# Designing a minibinder against a ferredoxin

The target is a ferredoxin from Gammaproteobacteria.

Target sequence: MTNVIASSEDWVFLCKADEVAVGEIGTAKHPGGMDLAIFNVDGEFYVAVDRCTHGAASFYDEGELNGHILECAWHNGTFDVRSGAALTMPCRVPLRSFETQVIDGDIYINPRAKRFQKPD

Starting binder sequence: EKKADKVELLYSDEDYLMIDVKKGDFEFNLNIEAENLPKNATVSDVTFTPFEVGDEVTVTFTLNGKEKTVTAKALDELVLYAEKADLQ

Folding the sequences together gives this model.
Amino acid sequence: MTNVIASSEDWVFLCKADEVAVGEIGTAKHPGGMDLAIFNVDGEFYVAVDRCTHGAASFYDEGELNGHILECAWHNGTFDVRSGAALTMPCRVPLRSFETQVIDGDIYINPRAKRFQKPD
Amino acid sequence: EKKADKVELLYSDEDYLMIDVKKGDFEFNLNIEAENLPKNATVSDVTFTPFEVGDEVTVTFTLNGKEKTVTAKALDELVLYAEKADLQ
Repeated sequence: MTNVIASSEDWVFLCKADEVAVGEIGTAKHPGGMDLAIFNVDGEFYVAVDRCTHGAASFYDEGELNGHILECAWHNGTFDVRSGAALTMPCRVPLRSFETQVIDGDIYINPRAKRFQKPD
Repeated sequence: EKKADKVELLYSDEDYLMIDVKKGDFEFNLNIEAENLPKNATVSDVTFTPFEVGDEVTVTFTLNGKEKTVTAKALDELVLYAEKADLQ
């Protein structure tokens, strides 16, 4: 694994890793000003758009994270935060997720979201 | 066609728009996957054809001052989804 410090490329700092405890949901701003959610899954950090793809619920404000399973508050559908996959109804549209690195206790993302590819 | 009473841009980037659309008591989340979208999107003037779950829905909106049209699928009462949208 290569340590990558933010450079003239796209990577941006979000927050310190110790601000989001294991099993918690954190929040930060995307460079464009939109809200992101930060998921700590056993010390591994995943980042996605904060608003649920099904209804407009905020994951940070109202979501529930159990391991890698994220539950949307309004209709209780779920996602896998590692891949962005929608797992249970009524959630059907995957999360919009970002590549994430933790460098010296600081969380960085590639602000260009990963393109989700559905498995066959 | 119906014209939205209120529109909120929930998220945008160069490949994605998530738009909350309200008309009276009716509300839906429009998810659009596309390419070459503006980095700093502004969305207004949303109109849409009346629809039921399972329908293809024509949605027209102003994106950074230009009128755009997408065809989205009504996945349920709250979610319209346009995958690989070809914005006109």

Every structure and every effect on binding described here comes from computation, not from experiment.

## Mutant 1: N29D

Binder residue N29, on strand 3, hydrogen-bonds to the backbone of target C52 and G55. N29D probably impairs binding severely. The mutant cannot be placed reliably on the target, so the starting design remains the running best. Aspartate is about the size of asparagine, but its negative charge may be unwelcome beside backbone carbonyls.

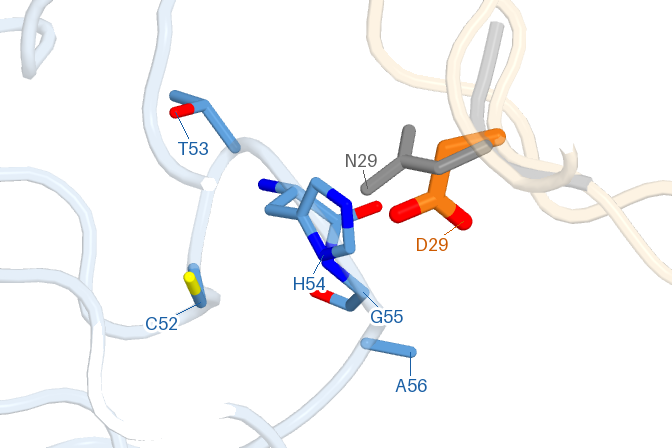
N29D laid onto the earlier design's pose, with the old side chain in gray, the new one in orange and target residues C52 to A56 in blue. Only one of the repeated predictions is pictured each time, with dashes for its possible hydrogen bonds; some don't hold up in repeat predictions, and the text doesn't count them.

## Mutant 2: L10G

On binder strand 1, L10 rests against target R51 and A56. The predicted interface with L10G is far worse than that of the running best, and no dependable binding arrangement emerges. Glycine removes the side chain and makes the backbone more flexible, so both the packing and the strand itself may suffer.

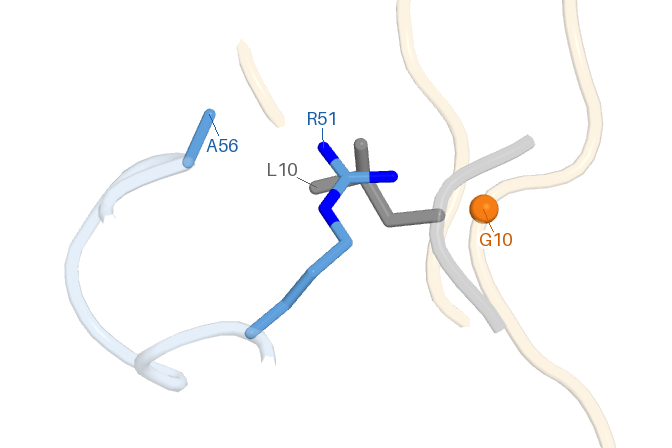
L10G beside target R51 and A56.

## Mutant 3: N31H

N31, on binder strand 3, hydrogen-bonds to the backbone of target T53 and touches V93. N31H seems to help predicted binding, and it enters the running best. Histidine keeps both interactions and also lies against T53. The likely advantage is a ring that covers more surface while still offering a hydrogen-bonding nitrogen.

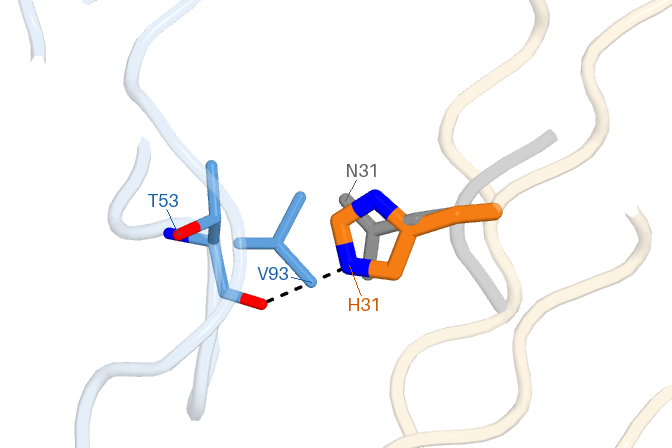
N31H with target T53 and V93.

## Mutant 4: Y16F and H31F

Binder Y16, on strand 2, leans on target R96, while binder H31 engages target T53 and V93. Y16F with H31F is expected to make the design bind worse, and neither is kept.

F16 touches target R96 and F116. F31 preserves the packing, but hydrogen bonds to the T53 backbone vanish from both binder positions 31 and 29. That loss is a plausible cause, although the two replacements cannot be judged separately.

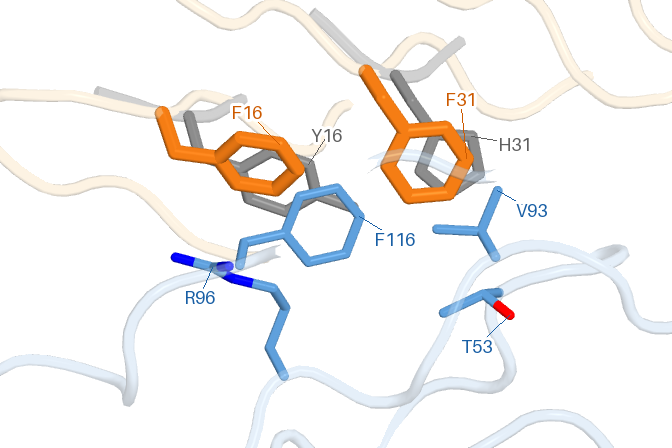
H31F and Y16F with target T53, V93, R96 and F116.

## Mutant 5: E1Q

E1, at the binder's N-terminus, has no lasting contact with the target. Placed in the running best, E1Q leaves modelled binding about where it was and is set aside. Q1 is equally unengaged, and a new contact between binder E33 and target K118 brings no evident benefit.

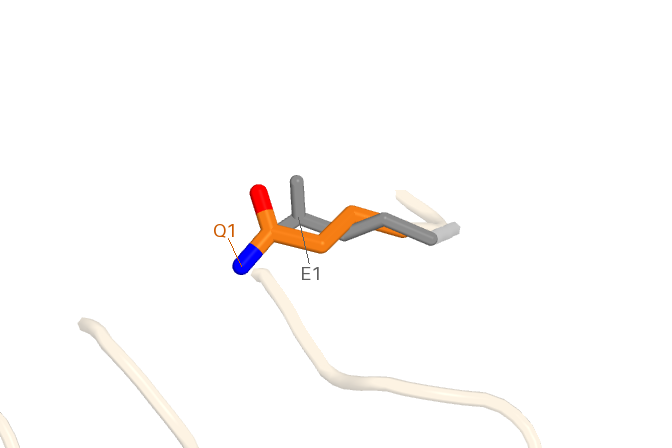
E1Q, with no target residue near enough to draw.

## Mutant 6: Y11F

Y11, on binder strand 1, nestles among target M34, V49, R96 and F98. Y11F probably makes no difference to binding, so tyrosine stays. Phenylalanine keeps these neighbors and adds target H30, while binder E14 gains a salt bridge to target R112. This largely nonpolar patch appears to have little use for the hydroxyl.

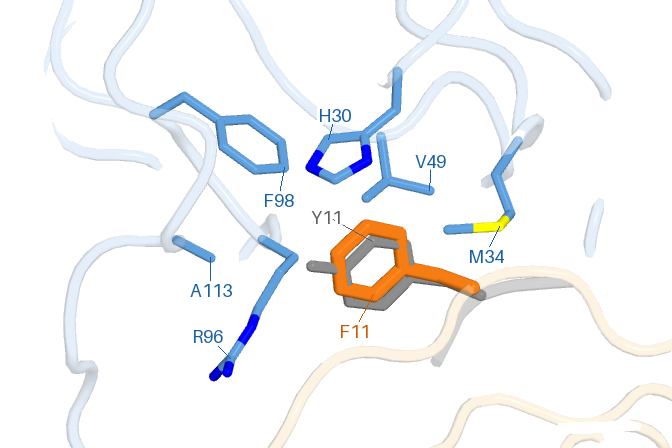
Y11F among target H30, M34, V49, R96, F98 and A113.

## Mutant 7: N29M and E33Y

In the running best, binder N29 hydrogen-bonds to the backbone of target C52 and T53, and E33, further along strand 3, has no stable partner. With N29M and E33Y, the computed interface is better, and both are carried forward.

M29 settles against target A56 and Y33 against K118, while binder D20 and Y81 lose touch with target A56 and V93, respectively. New packing may outweigh the lost interactions. Neither replacement can claim the gain alone, but the asparagine's hydrogen bonds look dispensable.

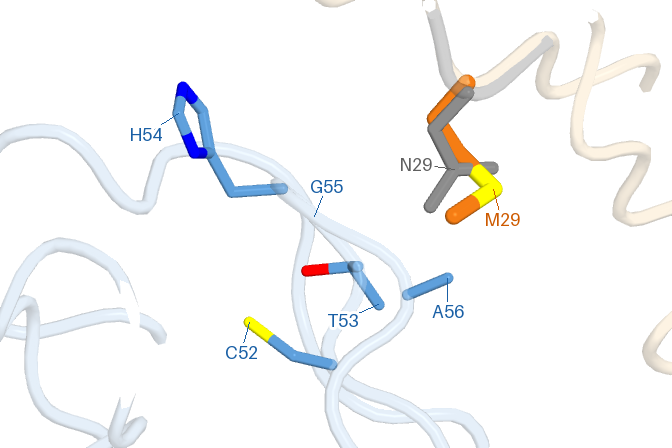
N29M beside target residues C52 to A56.

## Mutant 8: D76F

D76, on binder strand 6, hydrogen-bonds to target H54. D76F seems to hurt predicted binding badly and is dropped. The phenyl ring meets target P90 instead, and H54 also loses its contact with binder L78, though it gains one with binder M29. Nonpolar bulk is apparently a poor substitute for a polar partner to this histidine.

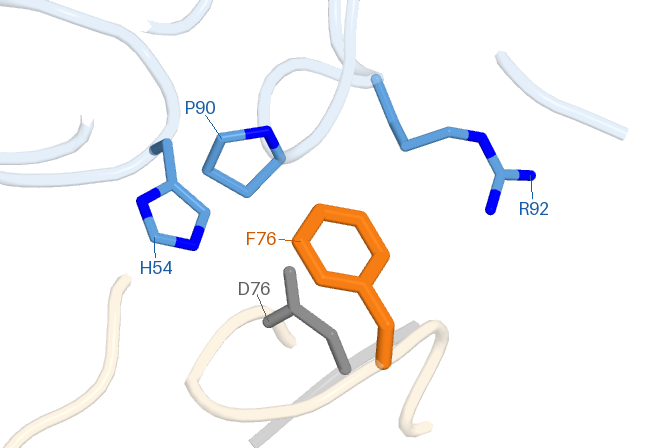
D76F with target H54, P90 and R92.

## Mutant 9: L78I

Binder L78 sits in a loop against target H54. L78I is predicted to make the design bind better, and it joins the running best. Isoleucine touches the same histidine, so the contacts do not explain the gain. Branching closer to the backbone may subtly improve the fit.

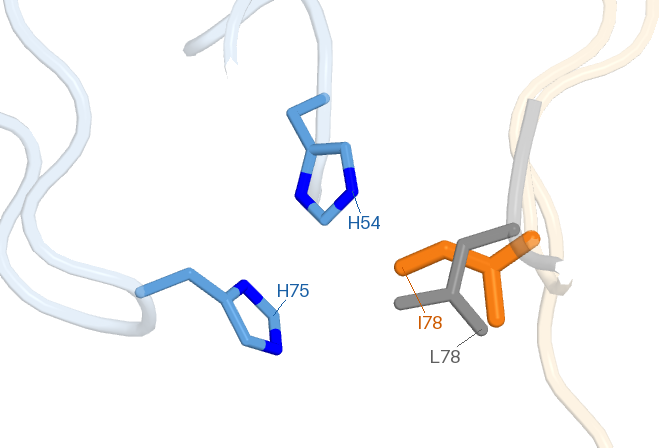
L78I beside target H54 and H75.

## Mutant 10: Y16P, Y33F and E83R

Binder Y16 contacts target R96, binder Y33 now lies against target F116, and E83, on binder strand 7, forms a salt bridge with target K118. Placed in the running best, Y16P, Y33F and E83R shift modelled binding sharply for the worse, and none is retained.

No trustworthy bound structure results. Proline is the natural suspect, since it lacks the backbone NH used in strand pairing, but this mutant does not isolate it.

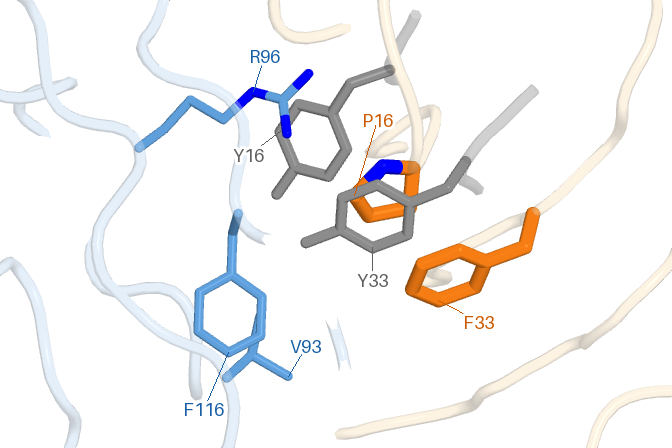
Y33F and Y16P with target V93, R96 and F116.

## Mutant 11: E1Q, D20R and E27K

Binder E1 has no steady partner, while D20, on strand 2, and E27, on strand 3, only graze target A56. Together, E1Q, D20R and E27K probably improve binding, and all three are adopted.

Q1 and K27 make no lasting contact. R20 presses on A56, despite bringing its positive charge near target R51. E1Q alone looked neutral earlier, which points toward the other two replacements. Added packing or a less negative binder surface could be responsible.

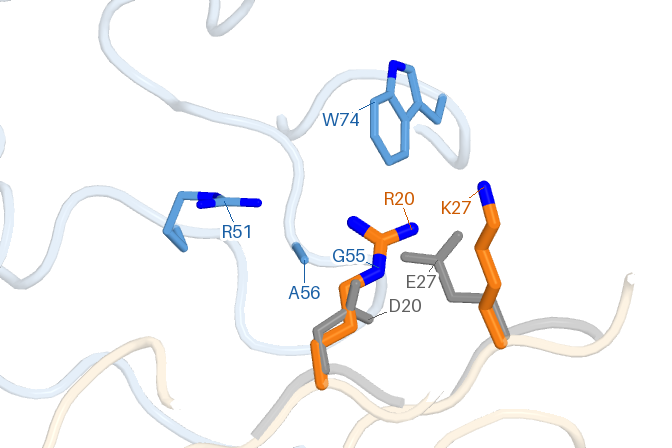
D20R and E27K with target R51, G55, A56 and W74.

## Mutant 12: H31N

Binder H31 still hydrogen-bonds to the target's T53 backbone and lies against T53 and V93. With H31N, which restores the starting residue, the predicted interface is worse than that of the running best, so histidine stays. Asparagine here retains only the V93 contact, supporting the idea that histidine's hold on T53 matters.

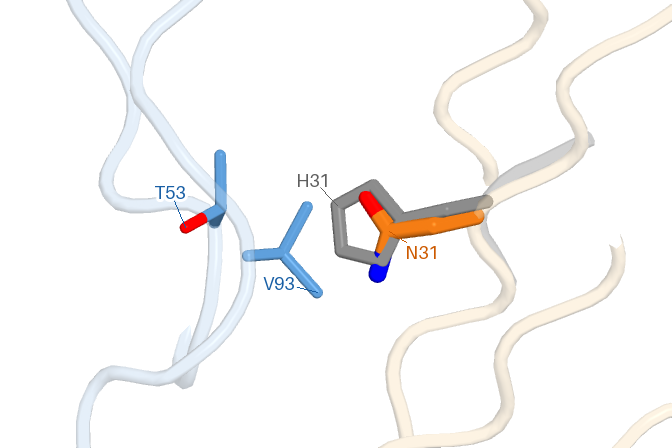
H31N with target T53 and V93.

## Mutant 13: E83R

Binder E83 now only brushes target K118. E83R seems not to matter for predicted binding and is not adopted. Arginine finds no stable partner, though binder Y81 regains contact with target V93. Tolerance of this charge reversal suggests that it was not the main problem in mutant 10.

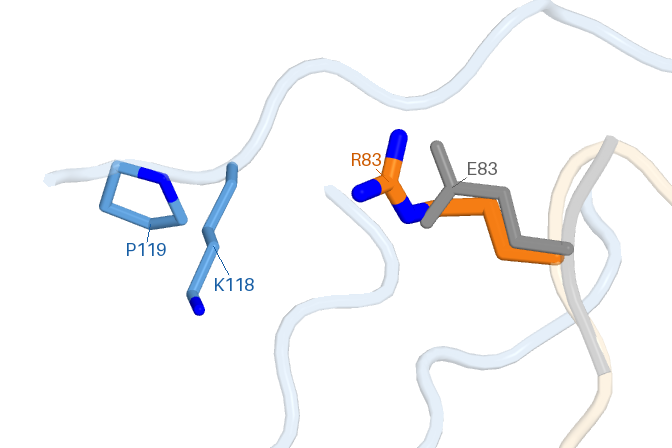
E83R near target K118 and P119.

## Mutant 14: L10M

In the running best, binder L10 rests on target R51. L10M is expected to weaken binding, so leucine remains. Methionine also touches R51, and binder E83 even gains a salt bridge to target K118, leaving the decline unexplained by contacts. Taken with L10G, it hints that this site prefers leucine's compact, branched shape.

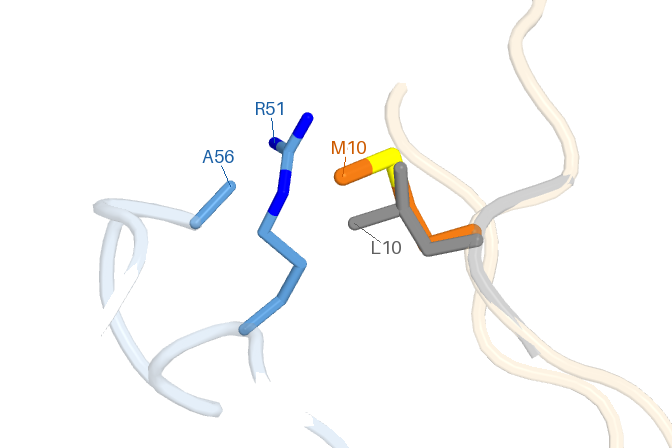
L10M beside target R51 and A56.

## Mutant 15: E83Q

E83Q removes the charge from the binder residue that skims target K118. It leaves computed binding essentially unchanged, and the running best keeps glutamate. Like arginine, glutamine forms no persistent contact, so this position appears peripheral.

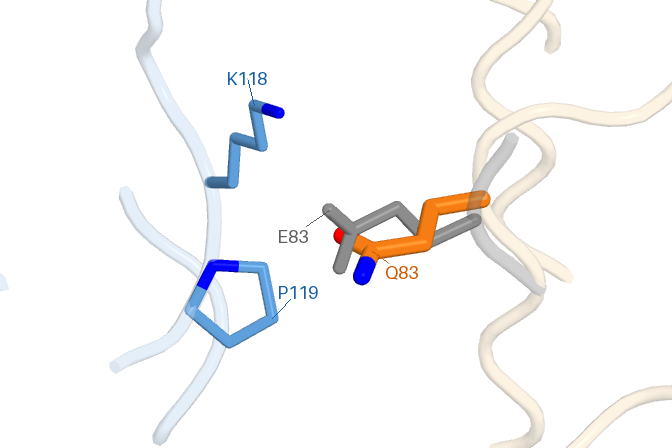
E83Q near target K118 and P119.

## Mutant 16: M29V, H31I and Y81Q

Binder M29 touches target A56, binder H31 engages target T53 and V93, and Y81, on binder strand 7, lies against target P119. Combining M29V, H31I and Y81Q probably impairs binding, and the running best stands.

V29 contacts target G55 and A56, I31 keeps the packing without the hydrogen bond, and Q81 scarcely reaches V93. Binder R20 and L75 also lose their packing against target A56 and R92, respectively. The missing bond to T53 echoes mutants 4 and 12, but any of the three replacements could contribute.

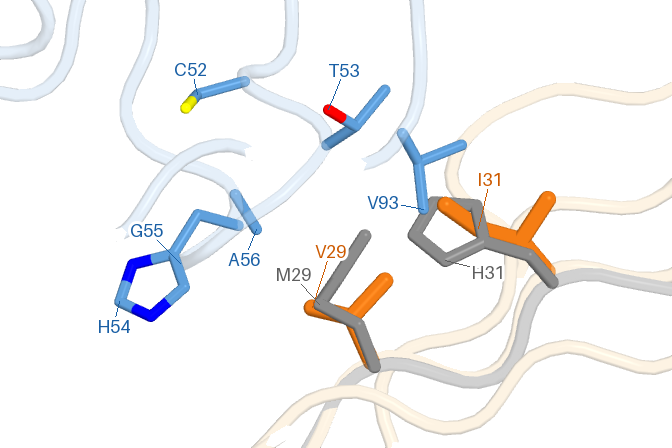
M29V and H31I with target residues C52 to A56 and V93.

## The resulting design

The overall best is mutant 11, which carries E1Q, D20R, E27K, N29M, N31H, E33Y and L78I. It is predicted to bind far better than the starting design, and its interface is modelled with confidence.

Final binder sequence: QKKADKVELLYSDEDYLMIRVKKGDFKFMLHIYAENLPKNATVSDVTFTPFEVGDEVTVTFTLNGKEKTVTAKALDEIVLYAEKADLQ

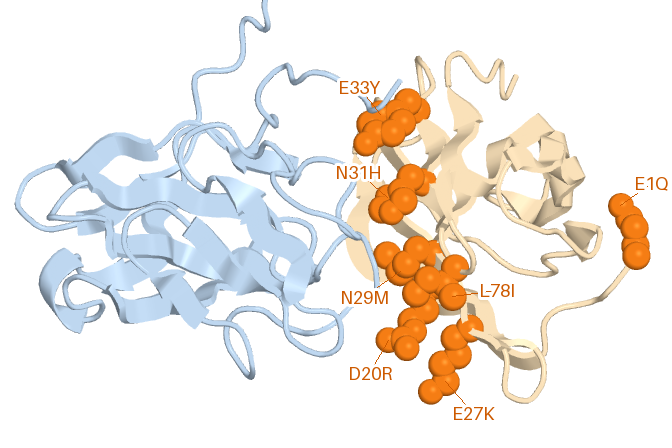
The whole final complex, with the target in pale blue, the binder in pale orange and side chains that differ from the start as orange spheres.

## What this target wants from a binder

The predictions favor a binder that grips the target loop from R51 to A56. At binder position 31 they prefer histidine, which combines packing with a hydrogen bond to the T53 backbone. Target H54 is best served by a polar partner, binder D76, alongside the branched nonpolar I78 and V79. Leucine is preferred at binder position 10, against target R51. Binder M29 and R20 against target A56, and binder Y33 against target K118 and P119, are favored only as parts of combined replacements.

Binder position 11 accepts either tyrosine or phenylalanine in the patch formed by target M34, V49, R96 and F98. Other modelled contacts remain untested, including salt bridges from binder D13 and E14 to target R96 and R112, and the backbone hydrogen bond between binder L75 and target R92. Binder positions 1 and 83 appear tolerant.

The predictions argue against a negative charge at binder position 29, glycine or methionine at 10, and phenylalanine at 76. Less directly, they also discourage proline at 16 and purely nonpolar side chains at 31.